# Side-chain swaps in a minibinder directed at Sharpea flavodoxin

A tryptophan in a loop was the most distinctive residue of the site examined here, on flavodoxin from Sharpea. Nearby, a helix presented aromatic and amide side chains to a 63-residue minibinder built around two helices.

Target sequence: MKSVIAYFSHRGYNCVDGKVKYLEKGNTEIVAHMIACVSHLPLFKIEPESNYPDNFYEYLNITQQELANKAYPQLKGYLHDHYDEIYLGFPNYWGTMPRAVFSFLKELDDNNVVIHPFITHDGGDYGSSLTDIKTLCPHATITEPLSLKCTHIKCQLSAIETWVKKGSHD

Starting binder sequence: MNLSEDEKKEIREETQKQHRKLRKLYYKIKKFMRENGYSKKEIKEFEDLWDEFIVDLFGKNIF

The predicted pose of the binder on its target:
């Protein structure tokens, strides 16, 4: 069994509990590390090659434009090996996943892979992301997602552990 | 109150539509400020206020 935690996270200005806050580590990265702590799985960061602006509203505009244009931004790296199990983490942007995650999934070998989505959000839940993952990875098994509101993420370790254990028995 | 997935989708689509109008206004205001001699500090203050306004108005429908 070859497993990995793959995640996209934004360091910088984020919407947290209805406020704009600067985060040195984005909420999705924090959850990914909590999963790694419980599971002992390796981490893979989904990183766009291009730098995005630091300004919050300009970043927000770019993420919307990428969605509208159905962009596949170039990534710094991709998974090249086959994995049996992927914990896939991302924030909710505009009702789905960031376009960098689309780029990652487009290049993924989806044969005989189980994808465990975990989504961080500020009230948007997971939107259409599960449908989008299935469209990009039609041969993957997509399990029940972990949806975490960005408030009090650190208090969620027990829920994360329970979710990880349930996924490994599915 | 629980919204259906179709209702959530409609709200997101309306949010994007209204946001496109506000995006145009944002850049028009910044252009006006630059052309009328506002400092980088004054423009930054506008940007911070705009961020709070957008998050207050649409944050739950974007994130």
């Amino acid at each position: 069994m070859k497993s990995v935690i793959a995640y996209f996270s934004h360091r910088g200005y984020n919407c947290v509990d209805g406020k704009v806050k600067y985060l040195e580590k984005g909420n999705t990265e924090i959850v990914a590390h909590m999963i790694a702590c419980v599971s002992h799985l390796p981490l893979f960061k989904i990183e766009p090659e291009s730098n995005y602006p630091d300004n919050f509203y300009e970043y927000l505009n770019i993420t919307q434009q990428e969605l509208a244009n159905k962009a596949y931004p170039q990534l710094k790296g991709y998974l090249h090996d086959h994995y049996d199990e992927i914990y896939l983490g991302f924030p909710n942007y505009w009702g789905t996943m960031p376009r960098a995650v689309f780029s990652f999934l487009k290049e993924l070998d989806d044969n005989n892979v189980v994808i465990h989505p975990f989504i961080t959000h500020d009230g948007g839940d997971y939107g259409s992301s599960l449908t989008d993952i299935k469209t990009l990875c039609p041969h993957a098994t997509i399990t029940e997602p972990l949806s975490l509101k960005c408030t009090h993420i650190k208090c969620q370790l027990s829920a994360i552990e329970t979710w990880v254990k349930k996924g490994s028995h599915d | 109150m629980n919204l259906s997935e179709d209702e959530k989708k409609e709200i997101r689509e309306e949010t994007q539509k209204q946001h496109r109008k506000l995006r145009k206004l944002y850049y028009k205001i910044k252009k006006f400020m630059r052309e009328n001699g506002y400092s980088k500090k004054e423009i930054k203050e506008f940007e911070d206020l705009w961020d709070e306004f957008i998050v207050d108005l649409f944050g739950k429908n974007i994130f």

All structures and binding outcomes were computed from models of the complex, and none was measured. A script applied each set of swaps to the template, meaning the best design up to that point. Swaps always refer to binder residues.

## 1. Leu22Lys/Phe63Ser

As for Leu22Lys/Phe63Ser, the binder was predicted to end up binding far worse. Leu22, in the first helix, had only grazed target Tyr57. The terminal Phe63 had rested against target Cys15, Phe56, Leu60 and Tyr93, with backbone hydrogen bonds to Asp122 and Gly124. The variant could not be placed reliably on the target. Serine plausibly left a hydrophobic recess empty, although the lysine may also have contributed.

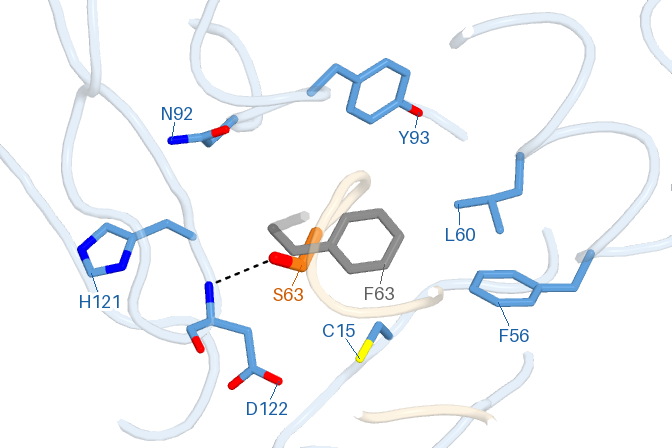
Phe63Ser near target Cys15, Phe56, Leu60 and Tyr93, with the old side chain gray, the new one orange and target residues blue. Throughout, dashed lines are the polar contacts of just the one model drawn; a bond that most other predictions lack is treated as absent in the text.

## 2. Glu47Asn

Predicted binding under Glu47Asn was preserved, and the template was unchanged. Glu47, in the second helix, had hydrogen-bonded to target Asn55 while lying near the like-charged Glu58. Asparagine removed that charge but only brushed Asn55, so relief from repulsion may have offset the lost bond.

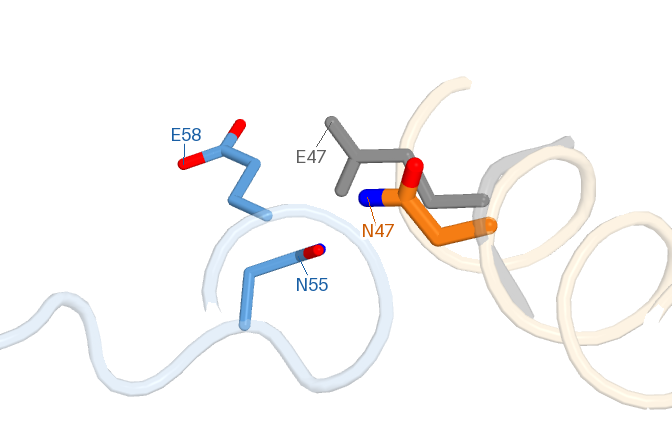
Glu47Asn beside target Asn55 and Glu58.

## 3. His19Phe/Asp51Glu

Carrying His19Phe/Asp51Glu, the binder was expected to attach more firmly, and this design became the template. His19, in the first helix, had hydrogen-bonded to target Tyr57, Asn61 and Gln64 and leaned on Tyr57 and Trp94. Phenylalanine gave up those bonds but touched all these residues and also Leu60, suggesting that the pocket suited a nonpolar ring. In the second helix, Glu51 kept the aspartate's contact with target Phe56 and extended to Val20.

Elsewhere, binder Trp50 gained a hydrogen bond to target Tyr57, while binder Glu47 lost its bond to Asn55. Neither swap could be credited alone.

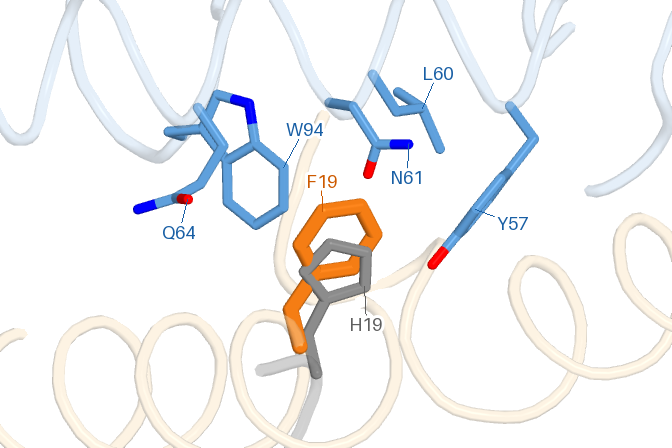
His19Phe among target Tyr57, Leu60, Asn61, Gln64 and Trp94.

## 4. Arg23Asn/Lys60Pro

Arg23Asn/Lys60Pro was likely a wash in the models and was not retained. Arg23, in the first helix, had lain along target Asn61 and Gln65 and hydrogen-bonded to Gln64. The shorter asparagine bonded instead to target Tyr57 and Asn61. Late in the second helix, Pro60 skimmed target Gly123 and Gly124, where lysine had made no lasting contact, and binder Phe63 lost touch with Tyr93. Gains and losses may have cancelled.

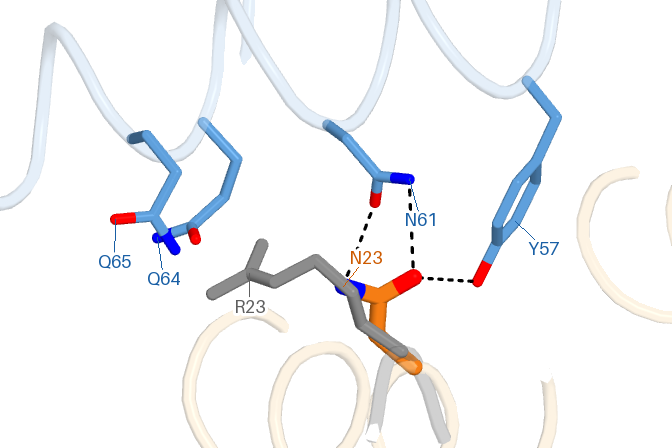
Arg23Asn near target Tyr57, Asn61, Gln64 and Gln65.

## 5. Arg12Gln/Asp56Ala

With Arg12Gln/Asp56Ala, the binder ended up binding better in the predictions, and both swaps entered the template. Arg12, in the first helix, had rested on target Gly95. Glutamine lay against target Trp94 and hydrogen-bonded to its backbone, a natural role for an amide beside a loop. Binder Gln16 also reached target Gln64. Position 56 had no persistent contact before or after, but alanine could have helped by stabilizing the second helix.

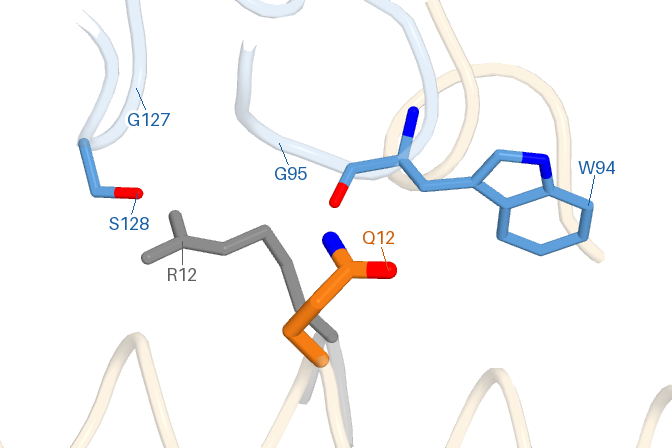
Arg12Gln near target Trp94, Gly95, Gly127 and Ser128.

## 6. Phe19Trp/Lys60Leu

Modelled binding under Phe19Trp/Lys60Leu was severely impaired, so the template stood. Tryptophan kept the phenylalanine's partners and added a hydrogen bond to target Asn61, while the new leucine settled against target Gly123. However, binder Arg20, Arg23 and Phe63 lost contact with target Gln64, Gln65 and Tyr93, respectively. The larger ring may have wedged the surfaces apart, though its effect was not separated from the leucine's.

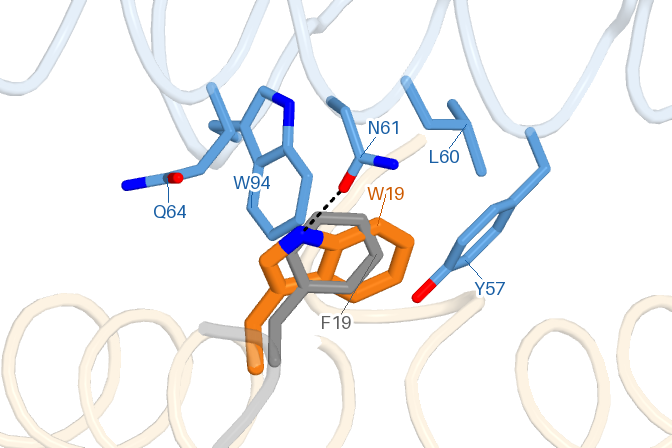
Phe19Trp among target Tyr57, Leu60, Asn61, Gln64 and Trp94.

## 7. Gln12Val/Arg23Gln

Carrying Gln12Val/Arg23Gln, the binder was predicted to attach much less firmly, and the pair was discarded. Valine touched target Trp94 and Gly95, but its side chain could not replace the hydrogen bond to the loop backbone. Gln23 bonded to target Asn61 while giving up Gln64 and Gln65. Either loss may have mattered, and new contacts from binder Glu51 and Val55 evidently did not compensate.

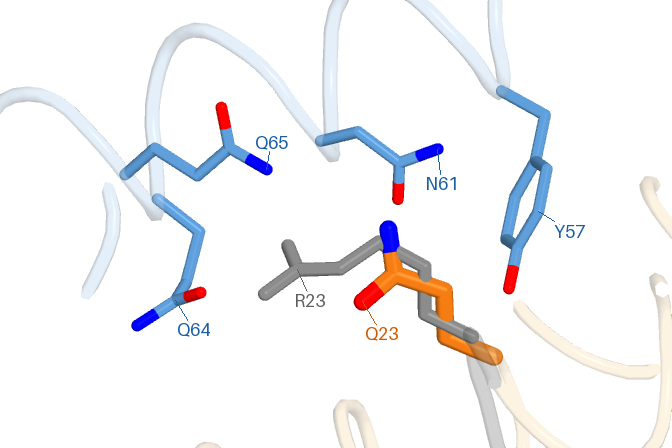
Arg23Gln near target Tyr57, Asn61, Gln64 and Gln65.

## 8. Val55Thr/Asn61Trp

Val55Thr/Asn61Trp was likely a major setback, as computed, and was dropped. Both swaps lay in the second helix. Threonine kept the valine's contact with target Phe56 but brought a hydroxyl to that nonpolar surface. Trp61 lay against target Trp94 and formed a backbone hydrogen bond with it, where asparagine had made only glancing contact. Meanwhile, binder Phe19 lost target Tyr57 and binder Glu51 lost Phe56, suggesting that the binder had shifted unfavorably.

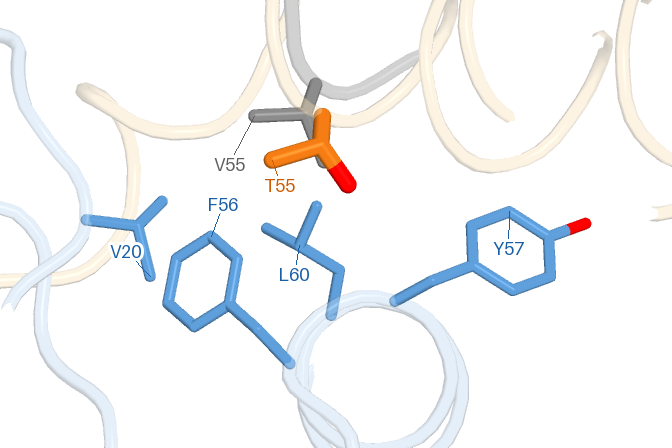
Val55Thr near target Val20, Phe56, Tyr57 and Leu60, with the old binder superimposed on the new pose.

## 9. Glu51Arg

As for Glu51Arg, the binder ended up with weaker predicted binding, and glutamate was kept. Arginine maintained the contact with target Phe56 and added Val20, while binder Gln16 lost target Gln64. The local contacts did not explain the decline, although a positive charge may have suited this spot poorly.

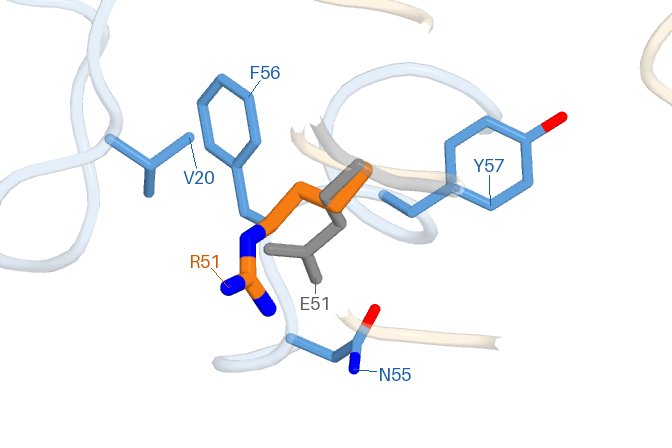
Glu51Arg near target Val20, Asn55, Phe56 and Tyr57.

## 10. Arg23Met/Tyr27Phe

Binding under Arg23Met/Tyr27Phe was expected to be greatly impaired, leaving the template in place. Arg23 had hydrogen-bonded to target Gln64, and Tyr27, a helical turn away, to target Glu58. No dependable arrangement of the new complex emerged. Neither replacement could donate those bonds, which suggested that this polar face of the target needed polar partners.

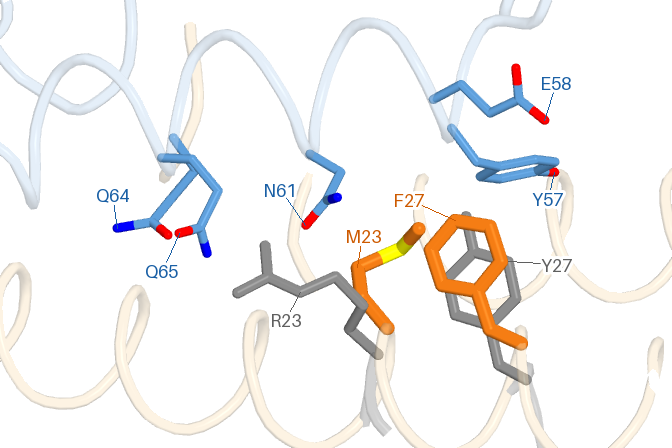
Arg23Met/Tyr27Phe near target Tyr57, Glu58, Asn61, Gln64 and Gln65.

## 11. Tyr26Trp/Phe63Ile

Carrying Tyr26Trp/Phe63Ile, the modelled binder attached far less firmly and was set aside. Trp26, in the first helix, rested on target Tyr57 as tyrosine had. Ile63 touched target Phe56, Tyr59, Leu60 and Tyr93, but lost Cys15 and the backbone hydrogen bonds to Asp122 and Gly124. Binder Tyr27 also lost its bond to Glu58. As with serine, displacement of the terminal anchor was a plausible but unisolated cause.

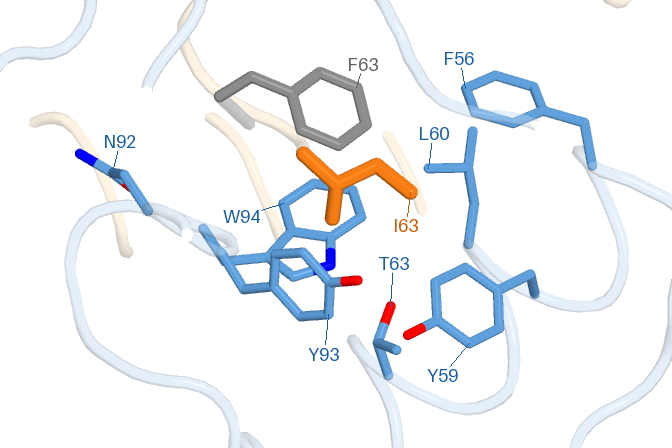
Phe63Ile near target Phe56, Tyr59, Leu60 and Tyr93.

## 12. Tyr27Arg/Lys60Tyr

Tyr27Arg/Lys60Tyr was a likely setback in the predictions and was not adopted. Arg27 formed no salt bridge to replace the tyrosine's hydrogen bond with target Glu58, and merely grazed Gln65. Tyr60 stayed marginal, much like lysine, skimming target Gly123 and Gly124. Binder Gln16 and Arg23 lost contact with target Gln64 and Gln65, respectively, so the hold on the target helix may have loosened.

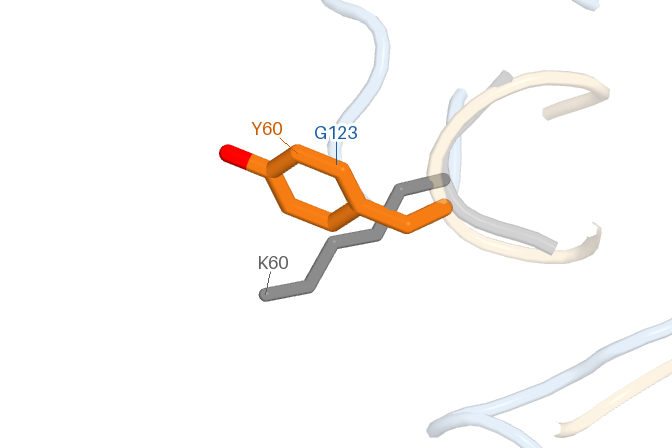
Lys60Tyr beside target Gly123.

## 13. Arg23Glu

With Arg23Glu, the binder was computed to end up binding worse, and the swap was rejected. Glutamate still touched target Asn61 and made hydrogen bonds to Gln65 and, through a backbone group, Tyr57. The arginine's bond to Gln64 disappeared, as did those from binder Tyr27 to target Glu58 and from binder Trp50 to Tyr57. Accommodating the glutamate may have disturbed its neighbors.

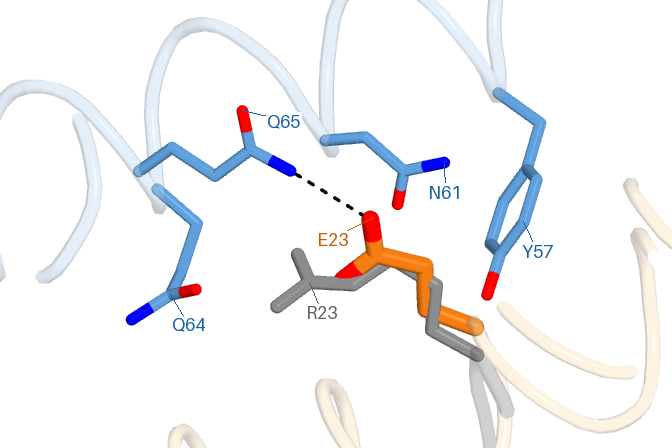
Arg23Glu near target Tyr57, Asn61, Gln64 and Gln65.

## 14. Arg23Asp

Predicted binding under Arg23Asp was improved, making this design the template. Aspartate left target Gln64 and Gln65, hydrogen-bonded to Tyr57 and Asn61, and nestled against Tyr57. Farther along the helix, binder Glu5 and Lys8 gained bonds to target Thr131 and the Gly127 backbone, and Gln12 moved from Trp94 to the Gly95 backbone. Binder Tyr27 lost its bond to Glu58.

Since glutamate had fared worse, charge alone was no explanation, and a short side chain perhaps let the helix seat better. Asparagine had made the same local contacts without a gain, but it lacked the charge and had been paired with Lys60Pro.

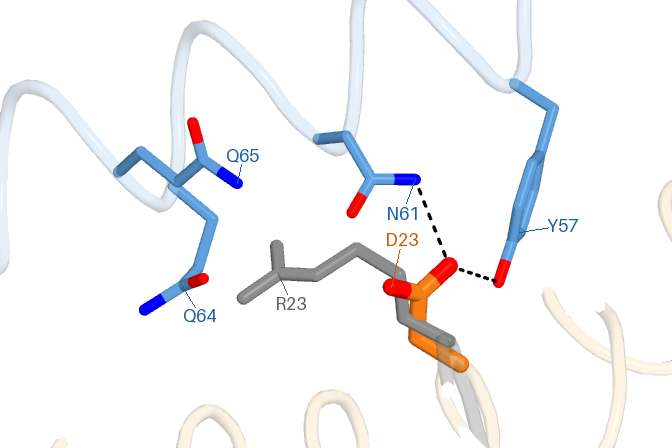
Arg23Asp near target Tyr57, Asn61, Gln64 and Gln65.

## 15. Asp23Glu/Val55His

Carrying Asp23Glu/Val55His, the binder was expected to attach much less firmly, and neither swap was kept. Asp23 had bonded to target Tyr57 and Asn61, and Val55 had sat against target Gly18 and Phe56. The variant found no trustworthy placement. Glutamate had already been unfavorable at position 23, and the bulkier, polar histidine may also have crowded the valine's niche.

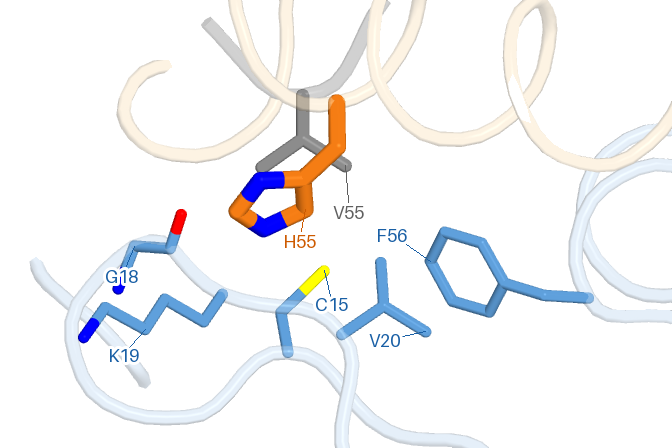
Val55His near target Cys15, Gly18, Lys19, Val20 and Phe56.

## 16. Arg20Lys/Glu51Leu

Arg20Lys/Glu51Leu was likely a wash according to the models, and the template remained. In the first helix, Lys20 still touched target Gln64 but lacked the arginine's hydrogen bonds to Asn61 and Gln64. Leu51 kept target Phe56 and Tyr57 and added Val20, while binder Val55 gained target Lys19 and Val20. Extra nonpolar contact may have balanced the lost bonds.

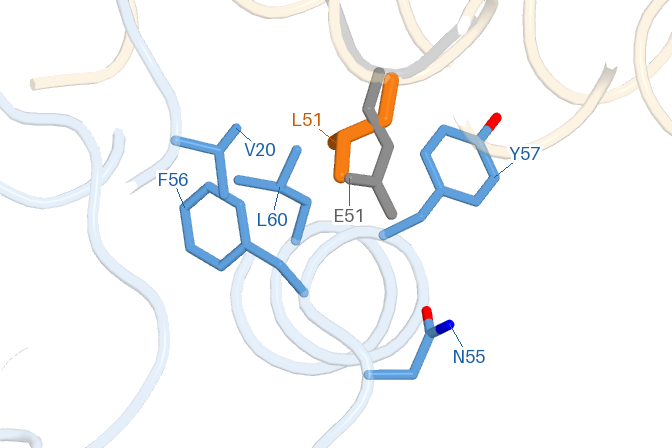
Glu51Leu near target Val20, Asn55, Phe56, Tyr57 and Leu60.

## The resulting binder and the preferences of the site

The best design overall was design 14, which carried Arg12Gln/His19Phe/Arg23Asp/Asp51Glu/Asp56Ala. It was predicted to bind far better than the starting binder, with a confidently modelled interface.

Final binder sequence: MNLSEDEKKEIQEETQKQFRKLDKLYYKIKKFMRENGYSKKEIKEFEDLWEEFIVALFGKNIF

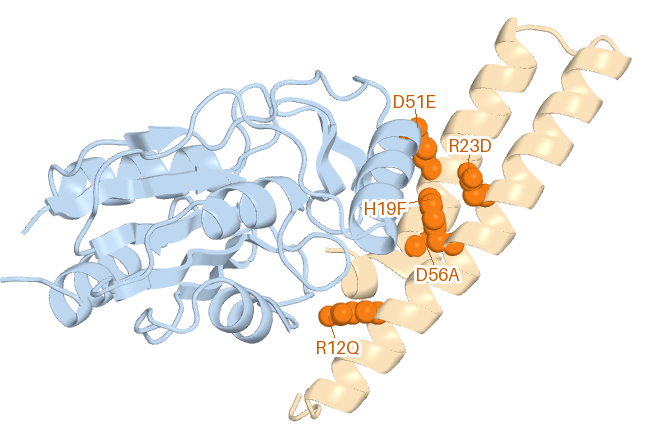
The whole final complex, with the target pale blue, the binder pale orange and side chains that differ from the start shown as orange spheres.

The predictions favored phenylalanine at binder position 19, between target Tyr57, Leu60 and Trp94, and at position 63, against target Cys15, Phe56 and Leu60. Valine suited position 55 beside target Phe56. The evidence for each came from paired swaps. Binder Tyr26 and Trp50 flanked target Tyr57, while Ile62 met Trp94.

Around this core, the models favored polar side chains of suitable reach. These were aspartate at binder position 23, facing target Tyr57 and Asn61, and glutamine at position 12, facing the Trp94–Gly95 backbone. Binder Gln16 and Arg20 bonded to target Gln64. Position 47 tolerated asparagine, and position 51 accepted glutamate or, alongside Lys20, leucine.

The clearest swaps to avoid were glutamate at position 23 and arginine at position 51, each predicted to weaken binding on its own. Paired swaps also cautioned against enlarging Phe19, replacing Phe63, making position 55 polar, or removing the hydrogen-bonding side chains at positions 12 and 23.